Designing a nanobody against a DUF4253 domain-containing protein

The site on this DUF4253 domain-containing protein mixes acidic side chains with hydrophobic patches and exposed backbone. A binder has to cover the greasy parts while compensating every polar group that it takes away from water. All structures and binding outcomes here are computed predictions rather than measurements.

The target sequence is: MSIEDLYDFECVPLNNEIDIDVLFEKMIEDGKEKEYTPIIVIDEKVGLLRKNIDMITKEYGSLENYREYCLTKYNEIDVNQFFDFRKSEISELLKELIDLEDDFYDYKHFRPIMNIDIFHEYNKVYIAKIPTIKPYEVFAYIPIGGFNDCPRDEEHIAIAKYWYEKHGIFPIAIGCDTVQYSVKNLTKDGKKFDDLCIELVFYCEDIIIQGYETLKALKDVLKRSTIVLFWWD

The starting nanobody is: QVQLQESGGGLVQAGGSLRLSCAASGSILSIKRAGWYRQAPGKQRELVAVIRRMGTNYADSVKGRFTISRDNAKNTVYLQMDSLRPEDTAVYYCNAIIRTSTVTTYWGQGTQVTVSS

Backbone model:
């Protein structure tokens, strides 16, 4: 049974012959008229999305019950308090990496992210038509959160809403431990941009620790990219 | 309970090679980032090389001569040091950010590398 058969909303399966970036852009426009939000779902063979669905169904009785819980609960999340808590817990090394001004790392070799990453050609990929016009609500429908330092799904919604309203950025792809956001509409200079880049680190420390190493490198890559990729495993 | 143990240091003539190892022991879920730092007498500790998911990076002074690598099955990180110079003389420290039940930074005790002219 495919993971999309576990959902109560329409999914469009994809194959290697379809240009996913082109189709997704068309579906964004179609969704404005037909009142849905497209989100790419990357179903890996390891099955973490399935395992999470099984755990949720056991605890909440159904995905629909959990969805209602998340859509109600995210209103109680204080996004500033979330970031403040993450800041209070960072290691001394991460503090240094955030503040590092040196050119130790040749960040010019980090390639910009311009296309949706499906990671492996053997992954099963589809586009879910989420029945909402609020792009940030997709995390209530495709639950991913609550492992390692990945935010809970209601925290994902609250943060996504905050970023959507402030910067016009929104989620475009969800995998077993990954989220990709469109940053195409982002203004990539000034204090708002600098503050956002710090928030990205507190949302997902691994983009520094396992990724770009310094805030300076993250900013440079983001200025050249239309997509930002997060991972928590 | 996680410990990092360096090995492979010693005395070597200029132009020679050494391979440092850093073995992580304990209940480890993953090594998120590992690196080598060095400290010469009277100087501050400096980053030499780092390895993590997105790749490797090196200090300019060691590019082309040093290579960092890892063996995840053995929870071990290596620093291959070729074309050694007297200015590479230092205590070399292994550093890693490791996930157990939490994510924490660990340091080794250090291993001396001495390069004679």
């Amino acid at each position: 049974m495919s993971i999309e058969d576990l959902y109560d909303f329409e999914c469009v399966p994809l194959n290697n012959e379809i240009d996913i970036d082109v189709l997704f852009e068309k579906m964004i426009e179609d969704g404005k008229e037909k009142e849905y939000t497209p989100i790419i779902v990357i179903d890996e063979k390891v099955g973490l999305l399935r395992k999470n669905i099984d755990m949720i169904t056991k605890e909440y009785g159904s995905l629909e019950n959990y969805r209602e819980y998340c859509l109600t609960k995210y209103n109680e999340i204080d996004v500033n308090q979330f970031f403040d808590f993450r800041k209070s817990e960072i290691s001394e090394l991460l503090k240094e990496l955030i503040d590092l001004e040196d050119d130790f790392y040749d960040y010019k070799h980090f390639r910009p992210i311009m296309n949706i990453d499906i990671f492996h050609e053997y992954n099963k990929v589809y586009i879910a038509k989420i029945p909402t016009i609020k792009p940030y609500e997709v995390f209530a429908y495709i639950p991913i959160g609550g492992f390692n330092d990945c935010p809970r799904d209601e925290e994902h919604i609250a943060i996504a809403k905050y970023w959507y309203e402030k910067h016009g950025i929104f989620p475009i792809a969800i995998g077993c431990d990954t989220v990709q956001y469109s940053v195409k509409n982002l203004t990539k200079d000034g204090k708002k941009f600098d503050d956002l880049c710090i928030e990205l680190v507190f949302y997902c420390e691994d983009i520094i620790i396992q990724g770009y190493e310094t805030l300076k490198a993250l900013k440079d890559v983001l200025k050249r990219s239309t997509i930002v990729l997060f991972w928590w495993d | 309970q996680v410990q990092l143990q360096e090995s492979g240091g010693g005395l070597v003539q200029a132009g020679g090679s050494l391979r440092l190892s850093c073995a992580a022991s304990g209940s480890i879920l993953s090594i998120k980032r590992a690196g080598w730092y060095r400290q010469a007498p009277g100087k501050q500790r400096e980053l030499v090389a780092v390895i993590r998911r997105m790749g490797t990076n090196y200090a300019d002074s060691v590019k082309g001569r040093f290579t960092i690598s890892r063996d995840n099955a053995k929870n071990t990180v290596y620093l291959q040091m070729d074309s050694l110079r007297p200015e590479d003389t230092a205590v070399y420290y292994c550093n890693a950010i490791i996930r157990t039940s939490t994510v924490t930074t660990y340091w080794g005790q250090g291993t001396q590398v001495t390069v004679s002219s």

Residues are numbered sequentially along each chain, not by an antibody scheme. Each candidate carries mutations in the parent, meaning the best binder so far.

In the starting binder, Lys32 pairs with target Asp206, Arg52 pairs with target Glu213, and Arg53 lies against target Gln210 and Trp231. If you tried Lys32 to Arg, Arg52 to Lys and Arg53 to Trp, what outcome would you anticipate? A large decline in predicted binding. No reliable bound structure emerges, so contacts cannot identify the cause.

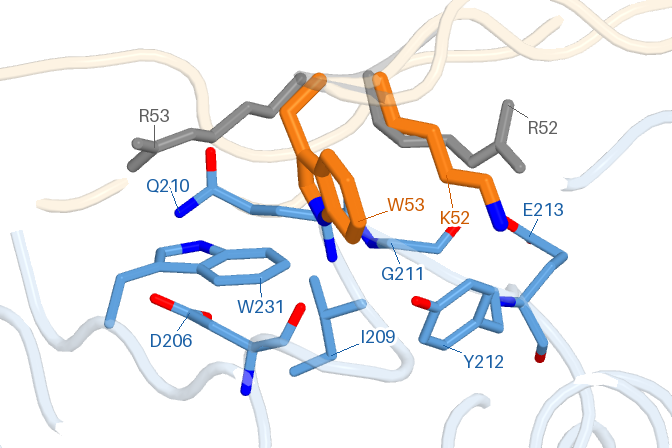
Arg53 to Trp and Arg52 to Lys, overlaid on the parent's pose, with old side chains gray, new ones orange and target residues, including Gln210, Glu213 and Trp231, blue. In every panel, a dashed line is a polar contact in that particular model; some don't hold up in repeat predictions, and the text doesn't count them.

Binder Arg52 also touches target Gln210 and hydrogen-bonds to the backbone of target Gly211. Does Arg52 to Asn compromise recognition of the target? No, predicted recognition improves. Asn52 hydrogen-bonds to target Glu213 and the backbone of target Ile209 and Gly211, suggesting that a compact amide suits this stretch. This candidate becomes the parent.

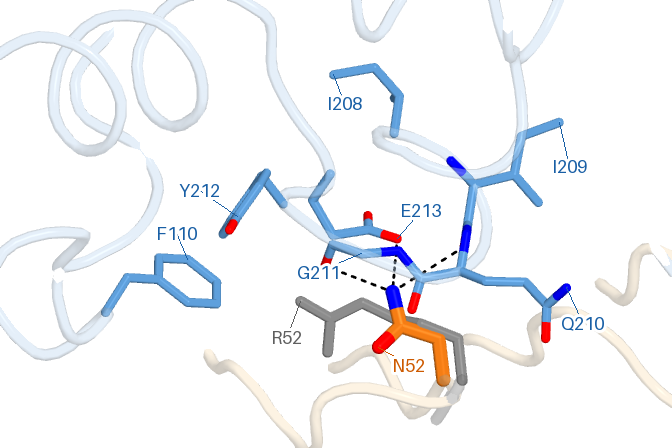
Arg52 to Asn, beside target Ile209, Gly211 and Glu213.

Binder Arg33 touches target Ile209 and forms a salt bridge with target Glu213, while Met54 nestles against target Phe110, Gly211, Tyr212 and Trp231. Does Arg33 to Leu with Met54 to Tyr improve binding? No, it makes predicted binding much worse. Leu33 meets target Leu93 and Ile209 but gives up the salt bridge, and Tyr54 rests on target Gln210 and Trp231. The rigid ring may fit less well than methionine, though neither mutation is tested alone.

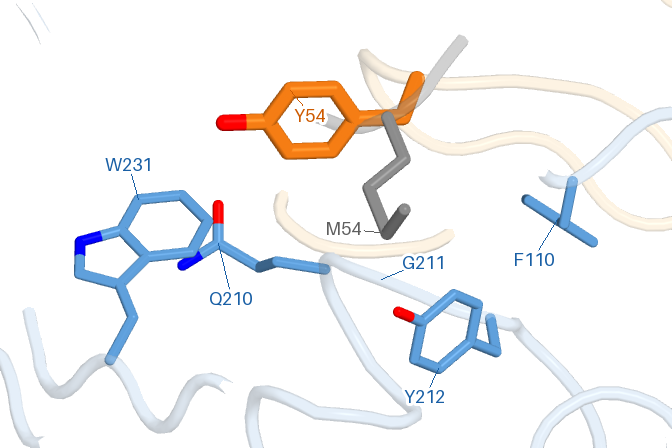
Met54 to Tyr, beside target Phe110, Gln210 and Trp231.

Binder Gly55 has no lasting contact with the target. What would you expect from Gly55 to Ala? A decline in modelled binding. The new methyl reaches target Phe110, but binder Asn52 loses its hydrogen bond to target Ile209, and binder Lys63 its salt bridge to target Asp106. In this parent, the extra bulk may nudge the loop out of place.

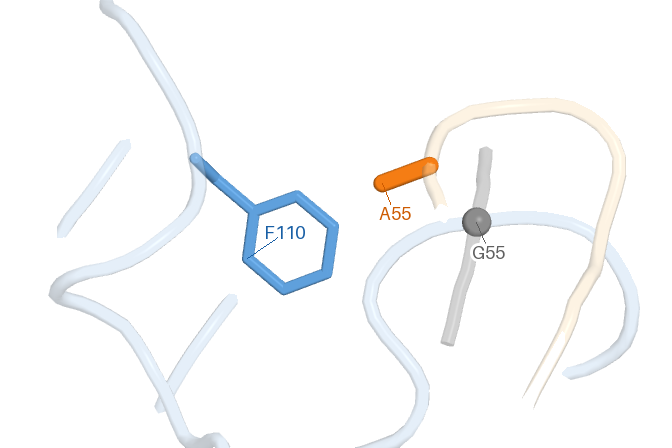
Gly55 to Ala, beside target Phe110.

Binder Tyr58 grazes target Phe104 and Tyr105, Val103 has no regular partner, and Thr105 brushes target Ser91 and Leu93. Do Tyr58 to Leu, Val103 to Leu and Thr105 to Glu compromise recognition? Yes, predicted recognition suffers severely. The binder cannot be placed with confidence, and the faint original contacts do not explain why.

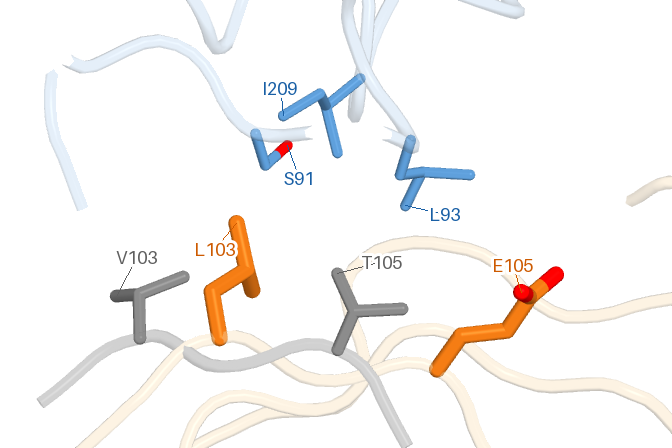
Val103 to Leu and Thr105 to Glu, with target Ser91, Leu93 and Ile209.

Binder Arg53 rests on target Gln210 and Trp231, whereas Tyr58 and Thr105 only skim the surface. What would you anticipate from Arg53 to Asp, Tyr58 to Leu and Thr105 to Glu? A steep fall in predicted binding, with no dependable complex. Adding two carboxylates near an acidic site could cause repulsion, but that is conjecture.

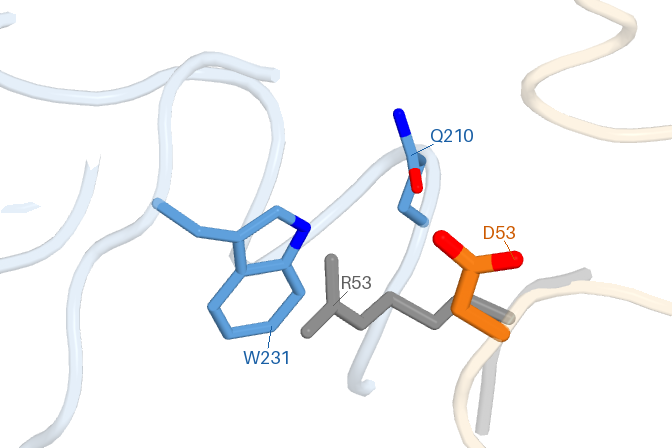
Arg53 to Asp, with target Gln210 and Trp231.

In the parent, Val103 still lacks a steady contact, and Thr105 sits at the edge of target Ser91 and Leu93. Does Val103 to Leu with Thr105 to Glu improve binding? No, computed binding is much worse. Leu103 reaches target Ile209, Glu105 finds no stable partner, and binder Asn52 loses its bond to the backbone of target Ile209. The new contact may come at the expense of better ones.

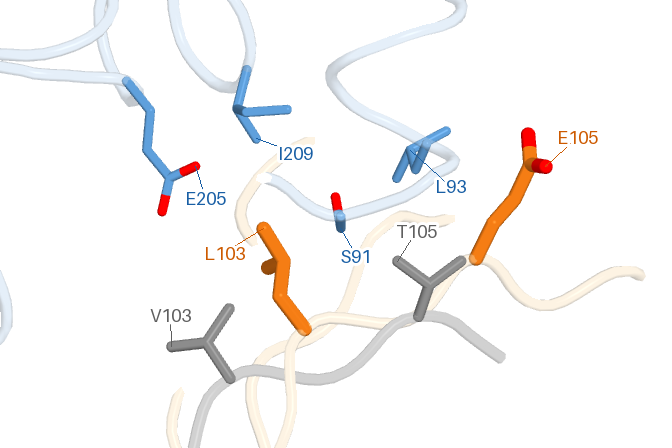
Val103 to Leu and Thr105 to Glu, with target Ser91, Leu93, Glu205 and Ile209.

Binder Asn57 leans on target Tyr105, while Tyr58 and Thr105 make only glancing contacts. Do Asn57 to Gly, Tyr58 to Leu and Thr105 to Glu compromise recognition? No, predicted recognition is essentially unaffected. The new residues hardly reach the target. Binder Asn52 and Gly55 gain hydrogen bonds to target Tyr105, while Asn52 loses its bond to target Glu213, so gains and losses plausibly cancel. The parent stays.

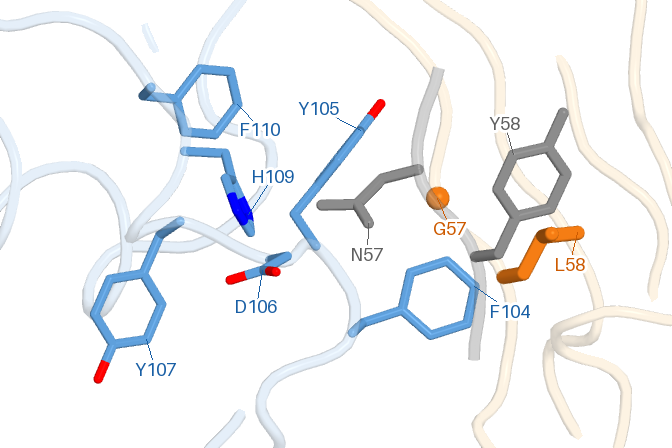
Asn57 to Gly and Tyr58 to Leu, near target Phe104 and Tyr105.

Binder Arg33 pairs with target Glu213, Gly55 has no steady partner, and Thr105 just reaches target Ser91 and Leu93. Do Arg33 to Leu, Gly55 to Ala and Thr105 to Glu improve binding? Yes, the prediction is better, and this becomes the parent. Leu33 joins target Leu93, Leu97 and Ile209, Ala55 touches target Glu213, and Glu105 hydrogen-bonds to the backbone of target Glu92 and Leu93. Binder Tyr37 and Leu47 also close onto target Leu93, and binder Arg45 pairs with target Glu92. Leucine likely suits the greasy patch, while the carboxylate may accept bonds from backbone amides at the start of a helix. Each mutation has appeared in a poorer candidate, so the benefit seems to depend on context.

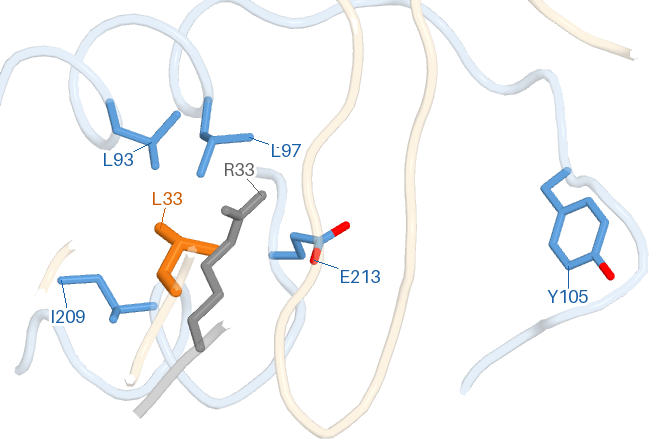
Arg33 to Leu, among target Leu93, Leu97, Ile209 and Glu213.

Binder Leu33 now occupies that hydrophobic patch, Tyr58 grazes target Phe104, and Arg99 hydrogen-bonds to target Asn148. If you tried Leu33 to Phe, Tyr58 to Arg and Arg99 to Lys, what would follow? A large drop in predicted binding. Phenylalanine might crowd the patch, but without a trustworthy structure or separate tests the cause stays open.

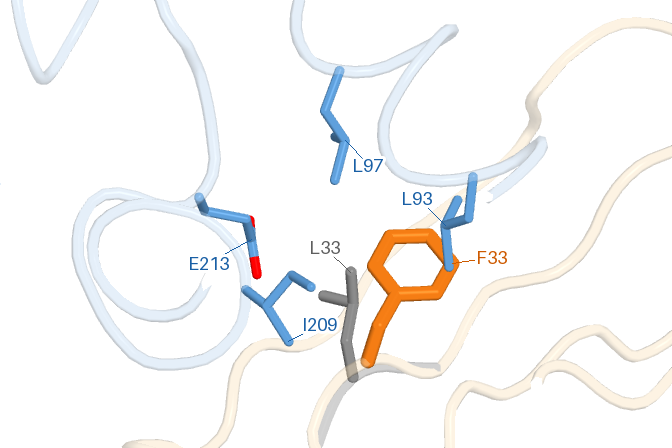
Leu33 to Phe, overlaid on the parent's pose near target Leu93, Leu97 and Ile209.

Binder Asn52 hydrogen-bonds to the backbone of target Ile208, Ile209 and Gly211. Does Asn52 to Arg compromise recognition? Yes, predicted recognition is badly compromised, and no convincing pose is found. Arginine is accommodated in the starting design, so the loop probably now sits in a way that leaves less room for it.

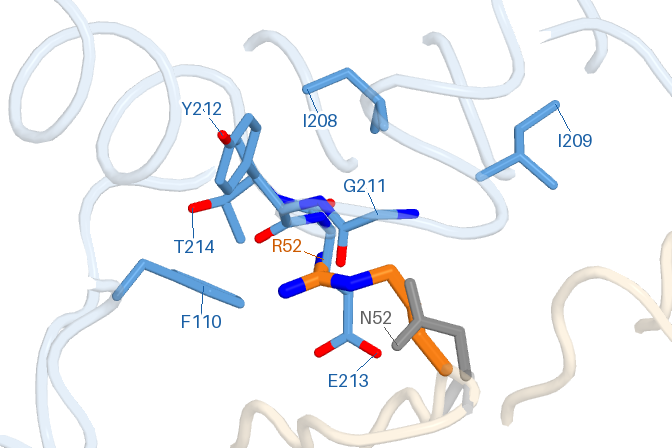
Asn52 to Arg, overlaid on the parent's pose near target Ile208, Ile209, Gly211 and Glu213.

Binder Ile51 brushes target Glu213, Ala59 brushes target Phe104, and Ile97 presses against target Ser91 and Ile209. Do Ile51 to Val, Ala59 to Tyr and Ile97 to Arg improve binding? No, modelled binding is far worse, and the binder's placement is uncertain. Burying a charge against target Ile209 could be costly, although the other mutations may contribute.

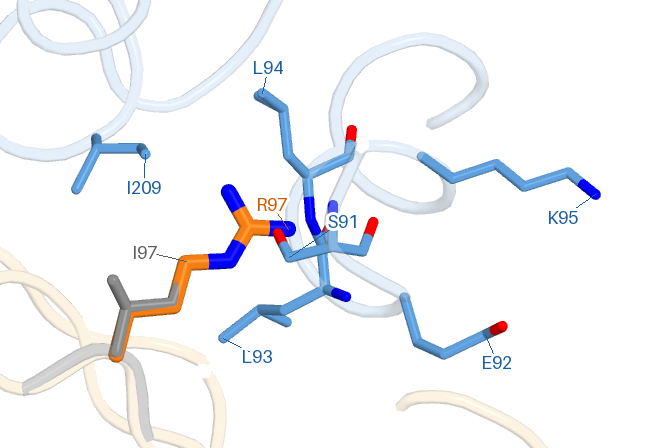
Ile97 to Arg, overlaid on the parent's pose near target Ser91, Leu93 and Ile209.

Binder Leu33 contacts target Leu93, Leu97 and Ile209, while Ala55 touches target Glu213 and Asn57 hydrogen-bonds to it. What would you expect from Leu33 to Arg, Ala55 to Gly and Asn57 to Ser? A decline in predicted binding. Arg33 regains its salt bridge to target Glu213, Gly55 loses contact, and Ser57 meets target Tyr105. The binder shifts, and its framework loses contacts with target Glu92 and Leu93, which the restored salt bridge apparently does not repay.

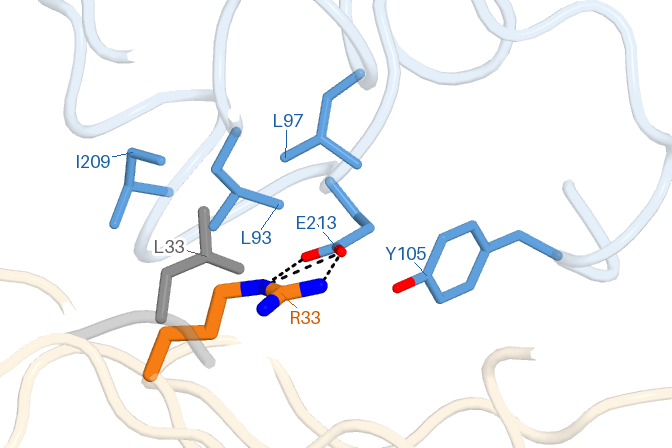
Leu33 to Arg, with target Leu93, Leu97, Ile209 and Glu213.

Binder Lys32 pairs with target Asp206 and Asp233, Asn57 bonds to target Glu213, and Glu105 bonds to the backbone of target Glu92 and Leu93. Do Lys32 to Arg, Asn57 to Ser and Glu105 to Asp compromise recognition? Yes, predicted recognition weakens. Arg32 keeps the salt bridges, but Ser57 lacks the backbone bond to target Glu213. Asp105 keeps its hydrogen bonds yet sits near the like charge of target Glu92, which loses its pairing with binder Arg45. Either disturbance could matter.

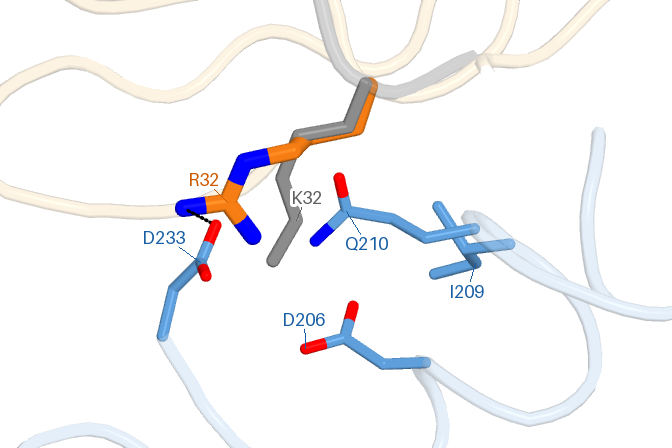
Lys32 to Arg, with target Asp206, Gln210 and Asp233.

Besides pairing with those aspartates, binder Lys32 lies along target Ile209 and Gln210, while Thr56 scarcely reaches target Glu213. Does Lys32 to Leu with Thr56 to Glu improve binding? Yes, predicted binding improves, and both mutations are carried forward. Leu32 keeps the packing without the salt bridges, and Glu56 only skims target Tyr107 and Glu213. Binder Arg99 gains contact with target Asp233, and binder Trp107 a hydrogen bond to target Glu92. Packing may matter more than charge at position 32, though neither mutation can take sole credit.

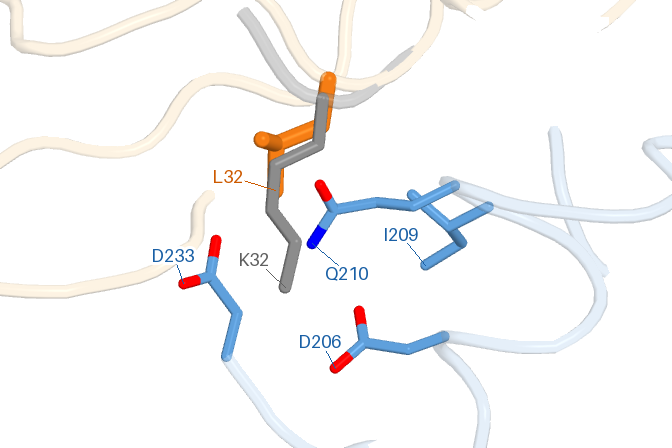
Lys32 to Leu, with target Asp206, Ile209, Gln210 and Asp233.

Binder Leu32 rests on target Ile209 and Gln210, Glu56 skims target Tyr107 and Glu213, and Tyr58 grazes target Asp103, Phe104 and Tyr105. What would you anticipate from Leu32 to Ile, Glu56 to Asp and Tyr58 to Val? A large decline in computed binding. Ile32 keeps the same partners, and the other two remain peripheral. Binder Val50 leaves target Leu93, and binder Trp107 loses its bond to target Glu92, but these modest changes do not readily explain so large a loss.

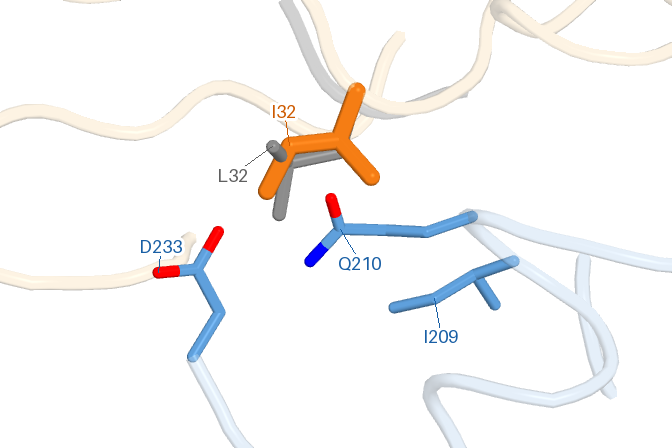
Leu32 to Ile, with target Ile209, Gln210 and Asp233.

The best design carries Lys32 to Leu, Arg33 to Leu, Arg52 to Asn, Gly55 to Ala, Thr56 to Glu and Thr105 to Glu. It is predicted to bind far better than the start, with a confidently modelled interface.

Its sequence is: QVQLQESGGGLVQAGGSLRLSCAASGSILSILLAGWYRQAPGKQRELVAVINRMAENYADSVKGRFTISRDNAKNTVYLQMDSLRPEDTAVYYCNAIIRTSTVTEYWGQGTQVTVSS

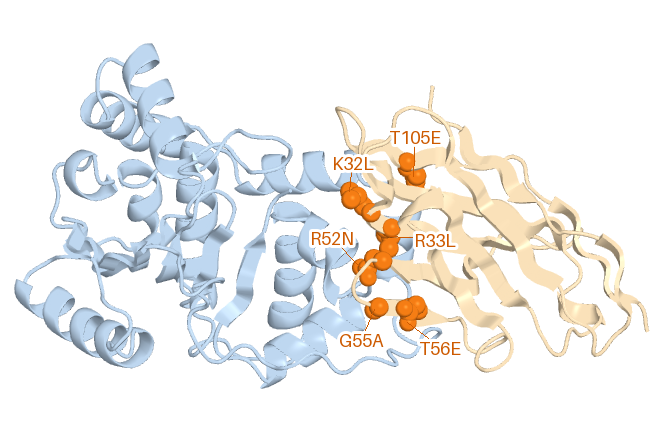
The final complex, with the target pale blue, the binder pale orange and side chains that differ from the start as orange spheres.

The predictions favor a binder that covers target Leu93, Leu97 and Ile209 with aliphatic side chains, here Leu32, Leu33, Val50 and Ile97, supported by framework Tyr37 and Leu47. The clearest single preference is for a small amide at binder position 52, bonding to the backbone of target Ile208, Ile209 and Gly211. Nearby, the favored design sets flexible Met54 against target Phe110, and small Ala55 and polar Asn57 against target Glu213. Binder Glu105 engages the backbone of target Glu92 and Leu93 when accompanied by Leu33 and Ala55, while binder Arg45 and Arg99 supply positive charge for target Glu92 and Asp233.

The predictions argue against arginine at binder position 52 and against introducing Ala55 alone. More tentatively, since these appear only in combinations, they disfavor aromatic rings at binder positions 33 and 54, tryptophan or aspartate at 53, arginine at 97 and leucine at 103. Even conservative mutations can lower predicted binding, so each needs judging in the parent that will carry it.